The target was 2-C-methyl-D-erythritol 2,4-cyclodiphosphate synthase from Nostoc sp.

Target sequence: MTMSIRIGNGYDIHRLVSDRALILGGVHIPHELGLLGHSDADVLTHAIMDAMLGALSLGDIGHYFPPTDPQWAGADSLVLLSQVNELIRTQGWRIGNIDSVVVAERPKLKPHIKTMRDKLADILQLEPNQIGVKATTNEKLGPVGREEGICAYAVVLLVSSDEIS

Starting nanobody, numbered sequentially: QVQLVESGGGLVQPGGSLRLSCAASGFTISDYLMIWVRQAPGKGPEWIAYIAKDGRTFRDDSTKGRFTISRDNAKNTLYLQMTSLKPEDTALYYCARLELTDRLQMYRGPGTQVTVSS

The predicted pose of the binder on its target:
């Protein structure tokens, strides 16, 4: 039995603005500012999608959901994530695990981590212990430290699901 | 030829209920992720409910559990059960099929109007 593995990483950043909801990992987080972008601007879910696509050298989410295409305005990033998961499965791959970090000064994210993991696991059909989500500040350094935006990093391990060899 | 045709919209009083239907032809709805989207005048589209190929359903937090998506594979028809309707639910409602190949593609119907008013 031969098993192959691939690793991918993703990074995304979005500007904090007024009059937008803050969505991270599919969770609406109470805060006076939200993230600007196409779709619901869920920076954590976007980083995870980029990691999944990157593991197979399939580009990034901008190829599949162009930010300039108005049909994706208001799109639910968890639904988009489900489509990326289907794509990697049709390529013969499945998720082994995911780890991620969200970098934000405010709001505090710790109360929401479990819900983020649960929602991501549900849409990806994984166990919650296959998805790490961590939060940290940028120590008041740089644009994220000045609360100009929130960024996320993700790493994914894919394993071959070839069952005919 | 892929076709989606919505029906079941209309005028309803606040607190009322409606069931929207989306009849599909030219493809099998259980082979795709199917969604309901609404768009109110002057507002952007909202993706409000989804049903996966395997039948798992998801809904957007904005409807707060008042809307339920379902399908009948034998009739090749998608449904949206709406309850506790509010004036802010007034919108054009349409169903769509999603497919990811080289890009994400959406095929949608013309929609059915829902108007919630006293």
């Amino acid at each position: 039995m031969t098993m192959s593995i691939r690793i991918g990483n993703g990074y995304d950043i979005h500007r904090l603005v007024s009059d937008r909801a803050l969505i991270l990992g599919g969770v609406h987080i109470p805060h006076e500012l939200g993230l600007l972008g196409h779709s619901d601007a869920d920076v954590l879910t976007h980083a995870i999608m980029d990691a999944m696509l990157g593991a197979l050298s399939l580009g990034d989410i901008g190829h599949y959901f162009p930010p300039t295409d108005p049909q994706w305005a208001g799109a639910d990033s968890l639904v988009l994530l489900s489509q990326v998961n289907e794509l990697i499965r049709t390529q013969g791959w499945r998720i082994g695990n995911i780890d991620s970090v969200v970098v934000a000064e405010r709001p505090k994210l710790k109360p929401h981590i479990k819900t983020m993991r649960d929602k991501l696991a549900d849409i990806l059909q994984l166990e919650p212990n296959q998805i790490g989500v961590k939060a940290t500040t940028n120590e008041k350094l740089g644009p994220v430290g000045r609360e100009e935006g929130i960024c996320a990093y993700a790493v994914v391990l894919l394993v071959s699901s070839d069952e005919i060899s | 030829q892929v076709q989606l045709v919505e029906s079941g919209g209309g005028l309803v009083q606040p607190g009322g209920s409606l069931r929207l239907s989306c009849a599909a032809s030219g493809f099998t709805i259980s082979d795709y992720l199917m969604i309901w989207v609404r768009q109110a005048p002057g507002k952007g589209p909202e993706w409000i409910a989804y049903i996966a190929k395997d039948g798992r359903t998801f809904r957007d937090d904005s409807t707060k559990g008042r809307f339920t998506i379902s399908r009948d594979n034998a009739k090749n028809t998608l449904y949206l059960q709406m309850t506790s309707l509010k004036p802010e639910d007034t919108a054009l409602y349409y169903c769509a099929r999603l497919e990811l190949t080289d890009r994400l593609q959406m095929y949608r119907g013309p929609g059915t109007q829902v108007t919630v008013s006293s």

All structures and outcomes here were computed, not measured.

## Variant 1: positions 101 and 103

The binder's CDR3 took isoleucine in place of Thr101 and methionine in place of Arg103. Thr101 had grazed target Tyr64 and Leu87, and Arg103 target His63 and Tyr64. The variant was predicted to lose affinity. Ile101 stayed peripheral and Met103 lay against target Pro66, contacts that did not explain the loss.

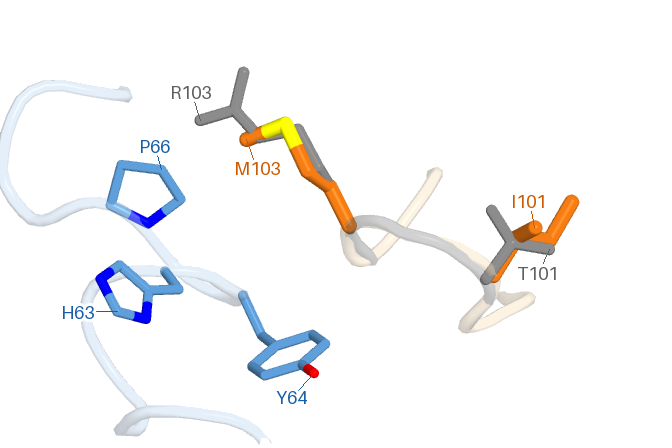
Methionine at 103 and isoleucine at 101 near target His63, Tyr64 and Pro66, with old side chains gray, new ones orange and target residues blue. Here and below, any dashes link polar atoms that lie close in one sampled model; the discussion ignores those that don't recur across predictions.

## Variant 2: positions 103 and 104

Glycine went in place of the peripheral Arg103, and tryptophan in place of Leu104, which had touched target Phe65, Trp72 and Gln83 and shared a backbone hydrogen bond with Tyr64. Binding was expected to be poorer. Trp104 reached further, to target Val84 and Leu87, but lost that bond. Its bulk may have displaced the backbone, or glycine loosened the loop.

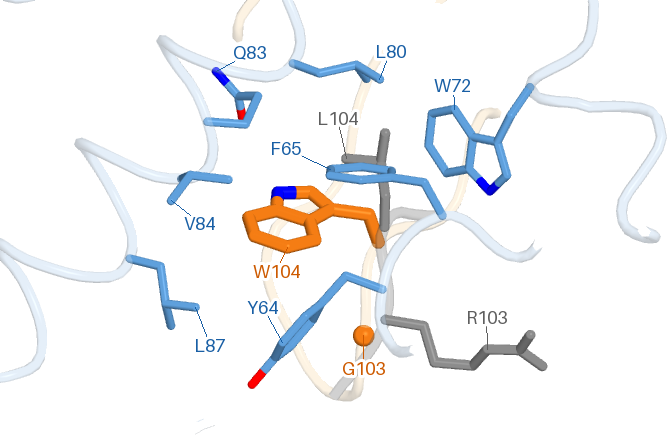
Tryptophan at 104 and glycine at 103, with target Tyr64, Phe65, Trp72 and Gln83.

## Variant 3: positions 50, 53, 100 and 104

The swaps were leucine in place of Tyr50, histidine in place of Lys53, glutamine in place of Leu100 and phenylalanine in place of Leu104. On the target, Tyr50 had touched Val79, Lys53 had paired with Glu86, and both leucines had met Tyr64 and Gln83. Together the swaps greatly impaired predicted binding. No reliable pose emerged, so the cause remained uncertain.

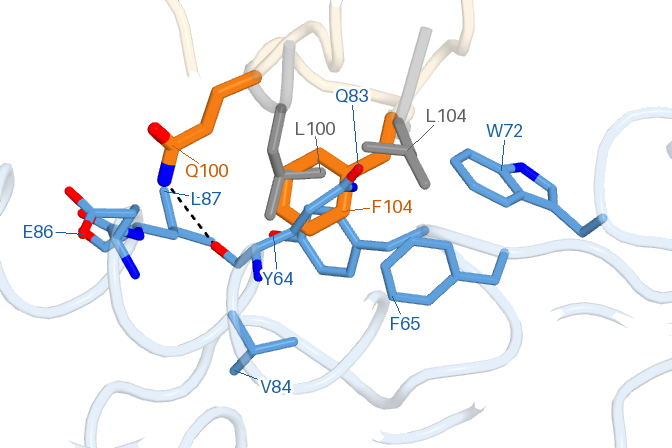
Phenylalanine at 104 and glutamine at 100, with target Tyr64, Trp72, Gln83 and Leu87.

## Variant 4: positions 50 and 104

Phenylalanine went in place of Tyr50, beside target Val79, and serine in place of Leu104, the backbone partner of target Tyr64. Predicted recognition about equalled the parent's, and neither swap was kept. Phe50 contacted target Leu78, Val79 and Ile123, while Ser104 hydrogen-bonded to target Gln71 and the Tyr64 backbone. These contacts may have offset the lost leucine bulk.

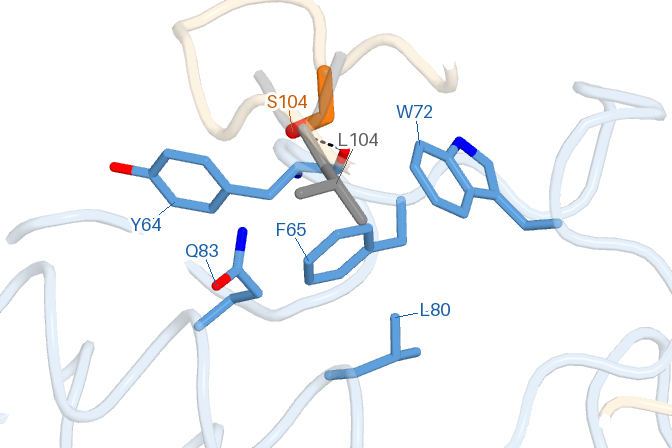
Serine at 104, with target Tyr64, Phe65 and Trp72.

## Variant 5: positions 50, 53, 54 and 58

CDR2 took histidine in place of Tyr50, asparagine in place of Lys53, tyrosine in place of Asp54 and arginine in place of Phe58. Their respective target partners had been Val79, Glu86, Gln125, and Asp122 with Ile123. The modelled complex was less stable. Asn53 lost the salt bridge to target Glu86, while Arg58 gained one to Asp76 but approached the target's positive Lys119. The charge trade was possibly unfavorable.

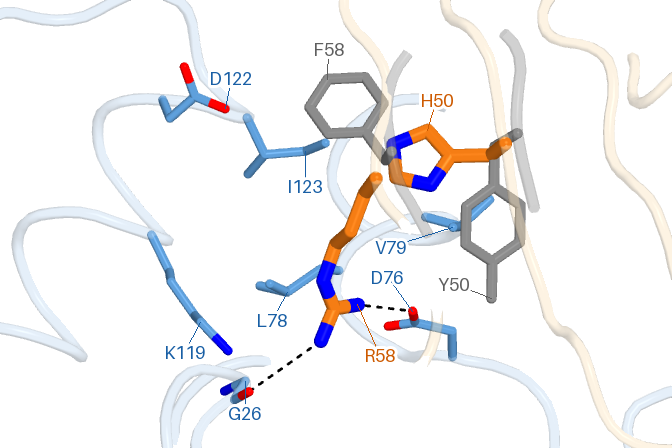
Arginine at 58 and histidine at 50, with target Asp76, Val79 and Lys119.

## Variant 6: positions 33, 50, 54 and 100

Glutamine went in place of Leu33, threonine in place of both Tyr50 and Asp54, and isoleucine in place of Leu100. The first two had covered target Val79, Asp54 had hydrogen-bonded to target Gln125, and Leu100 had touched target Tyr64, Gln83 and Leu87. Predicted affinity fell sharply. The binder could not be placed confidently, perhaps because polar side chains suited the hydrophobic Val79 poorly.

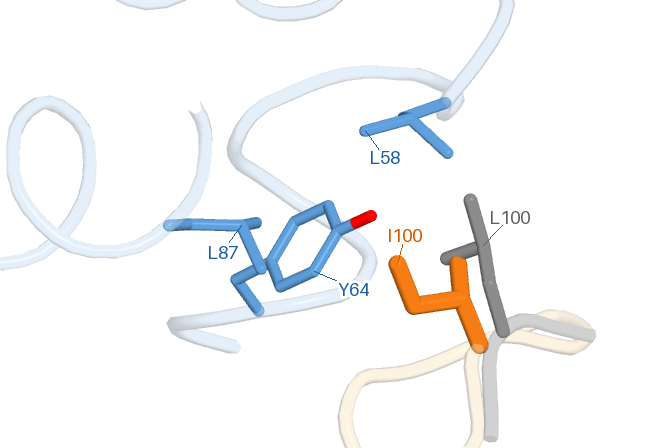
Isoleucine at 100 with target Leu58, Tyr64 and Leu87, the parent overlaid on the variant's pose.

## Variant 7: positions 54 and 100

Serine went in place of Asp54, the partner of target Gln125, and isoleucine in place of Leu100, which had rested on target Tyr64, Gln83 and Leu87. Binding was predicted to be better, and this variant replaced the starting design as parent. Ile100 kept those contacts and added target Val84, Ser54 made no lasting contact, and binder Arg56 paired with target Asp122. Isoleucine's branching may have fitted the helix better, although neither swap was tested alone.

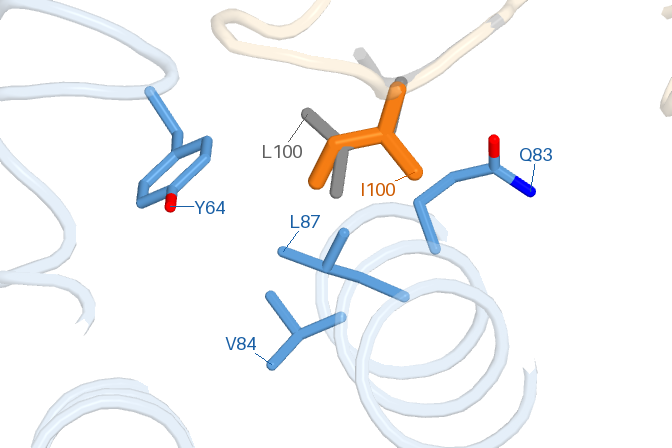
Isoleucine at 100, with target Tyr64, Gln83, Val84 and Leu87.

## Variant 8: positions 102 and 105

Glutamate went in place of both Asp102, whose backbone had bonded to target His63, and Gln105, which had brushed target Trp72. The swaps had little effect on predicted binding and were dropped. Both contacts persisted, plausibly because a backbone bond and a glancing touch depend little on the side chain.

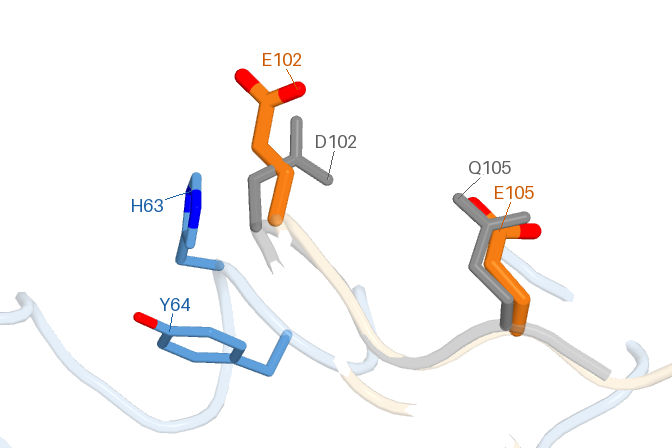
Glutamates at 102 and 105, with target His63 and Tyr64.

## Variant 9: positions 50 and 106

The binder took valine in place of Tyr50, then touching target Val79 and Ile123, and leucine in place of Met106, against target Trp72. Predicted recognition was far poorer than the parent's. Leu106 still met Trp72, but Val50 reached only Val79, suggesting that valine was too short to span the hydrophobic patch. The swap at 106 may also have contributed.

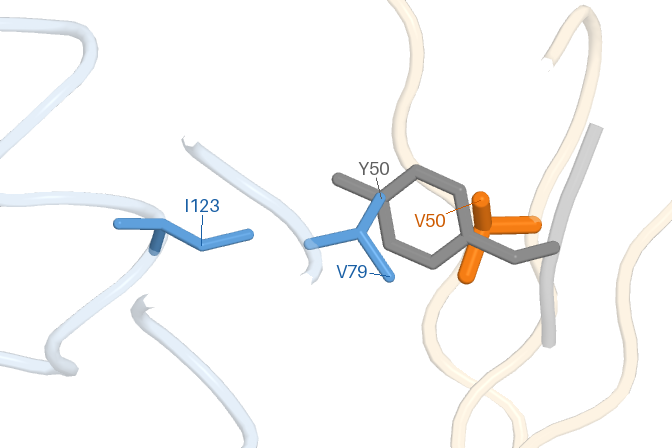
Valine at 50, with target Val79 and Ile123.

## Variant 10: positions 56 and 101

Asparagine went in place of Arg56, which had held target Asp122 by a salt bridge and a hydrogen bond, and serine in place of the peripheral Thr101. The modelled complex was about as stable as before, so the parent stayed. Asn56 disengaged, while binder Tyr50 traded target Ile123 for a hydrogen bond to Asp76, possibly compensating.

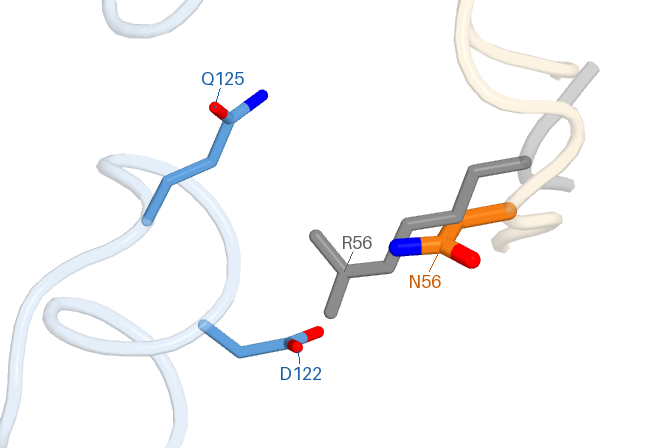
Asparagine at 56, with target Asp122 and Gln125.

## Variant 11: positions 100, 101, 102 and 104

CDR3 took leucine in place of Ile100, arginine in place of Thr101, proline in place of Asp102 and isoleucine in place of Leu104. This stretch had lain against the target helix around Gln83 and hydrogen-bonded to His63 and Tyr64. The variant lost much of its predicted affinity. Arg101 bonded to target Thr90, but both backbone bonds vanished. Proline, rigid and lacking an amide hydrogen, may have reshaped the loop.

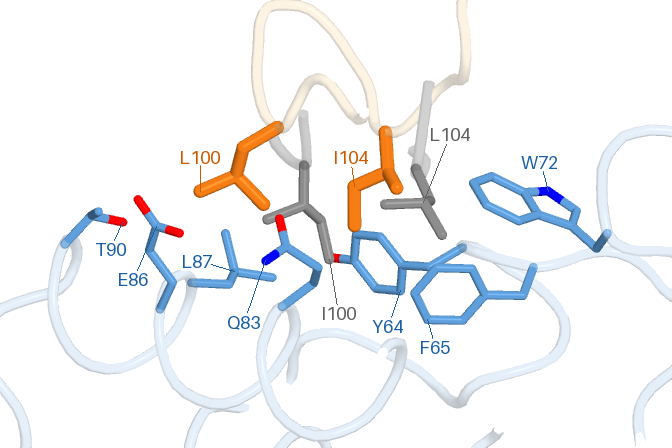
Isoleucine at 104 and leucine at 100, with target Tyr64, Trp72, Glu86 and Leu87.

## Variant 12: positions 52 and 105

Threonine went in place of Ala52, which had no stable target contact, and glutamate in place of Gln105, at the edge of target Trp72. Binding was expected to be better, and this became the parent. The contacts were unchanged and left the gain unexplained.

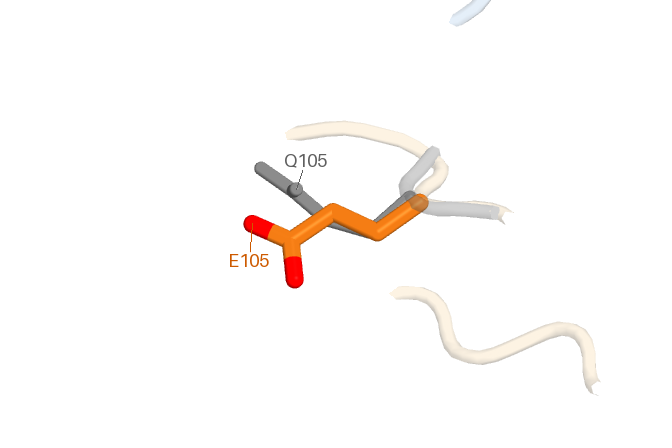
Glutamate at 105, with no target residue near enough to draw.

## Variant 13: positions 52, 54, 101 and 102

The swaps were serine in place of Thr52, aspartate in place of Ser54, glycine in place of Thr101 and glutamate in place of Asp102. Only Asp102 had made a firm contact, through its backbone to target His63. The swaps slightly improved predicted binding and were carried forward. That bond survived, Asp54 grazed target Gln125, and binder Ile100 added target Glu86, perhaps because glycine let the loop settle.

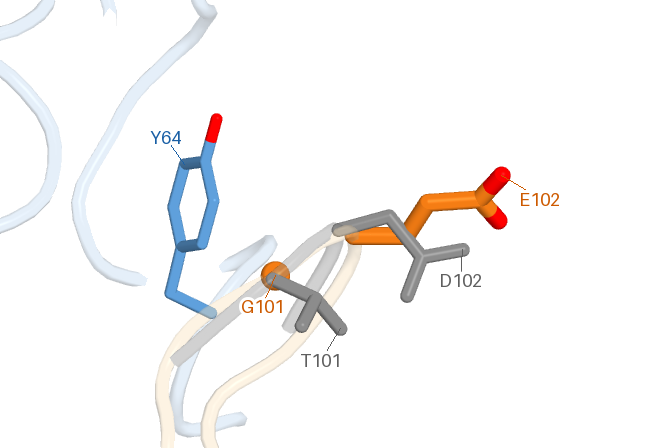
Glutamate at 102 and glycine at 101, with target Tyr64.

## Variant 14: positions 56 and 103

Asparagine went in place of Arg56, which had contacted target Asp122 and Gln125, and leucine in place of Arg103, then against target Pro66. Predicted recognition was poorer than the parent's. Asn56 only skimmed Gln125, and Leu103 shifted to target His63. Since an earlier parent had tolerated Asn56, losing Arg103 seemed the likelier cause.

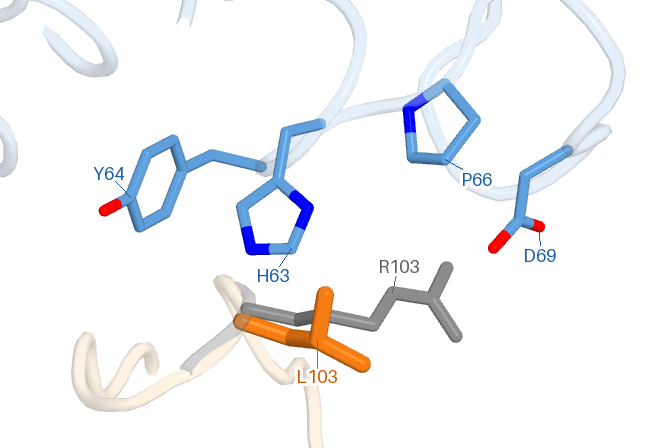
Leucine at 103, with target His63, Tyr64, Pro66 and Asp69.

## The resulting design

Variant 13 was the best overall, predicted to bind far better than the start, with a confidently modelled interface. It carried Ser52, Ile100, Gly101, Glu102 and Glu105, with Asp54 restored.

Final sequence: QVQLVESGGGLVQPGGSLRLSCAASGFTISDYLMIWVRQAPGKGPEWIAYISKDGRTFRDDSTKGRFTISRDNAKNTLYLQMTSLKPEDTALYYCARLEIGERLEMYRGPGTQVTVSS

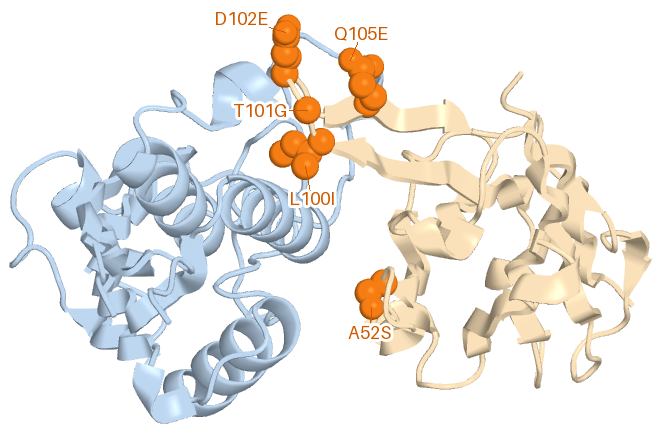
The final complex, with the target pale blue, the binder pale orange and side chains that differ from the start as orange spheres.

The predictions favored hydrophobic cover for target Val79 from binder Leu33, Trp47 and tyrosine or phenylalanine at 50. Nearby, the best design retained Phe58 against target Ile123, and salt bridges from Lys53 and Asp61 to target Glu86 and Lys119. In CDR3, they favored isoleucine at 100 against target Tyr64, Gln83 and Leu87, Leu104 and Met106 against target Trp72, and backbone bonds from 102 and 104 to target His63 and Tyr64.

The changes to avoid were smaller residues at 50, aromatics or isoleucine at 104, proline at 102, and replacement of Lys53 or Arg103. Each came with other swaps, so these remain inferences about predicted binding.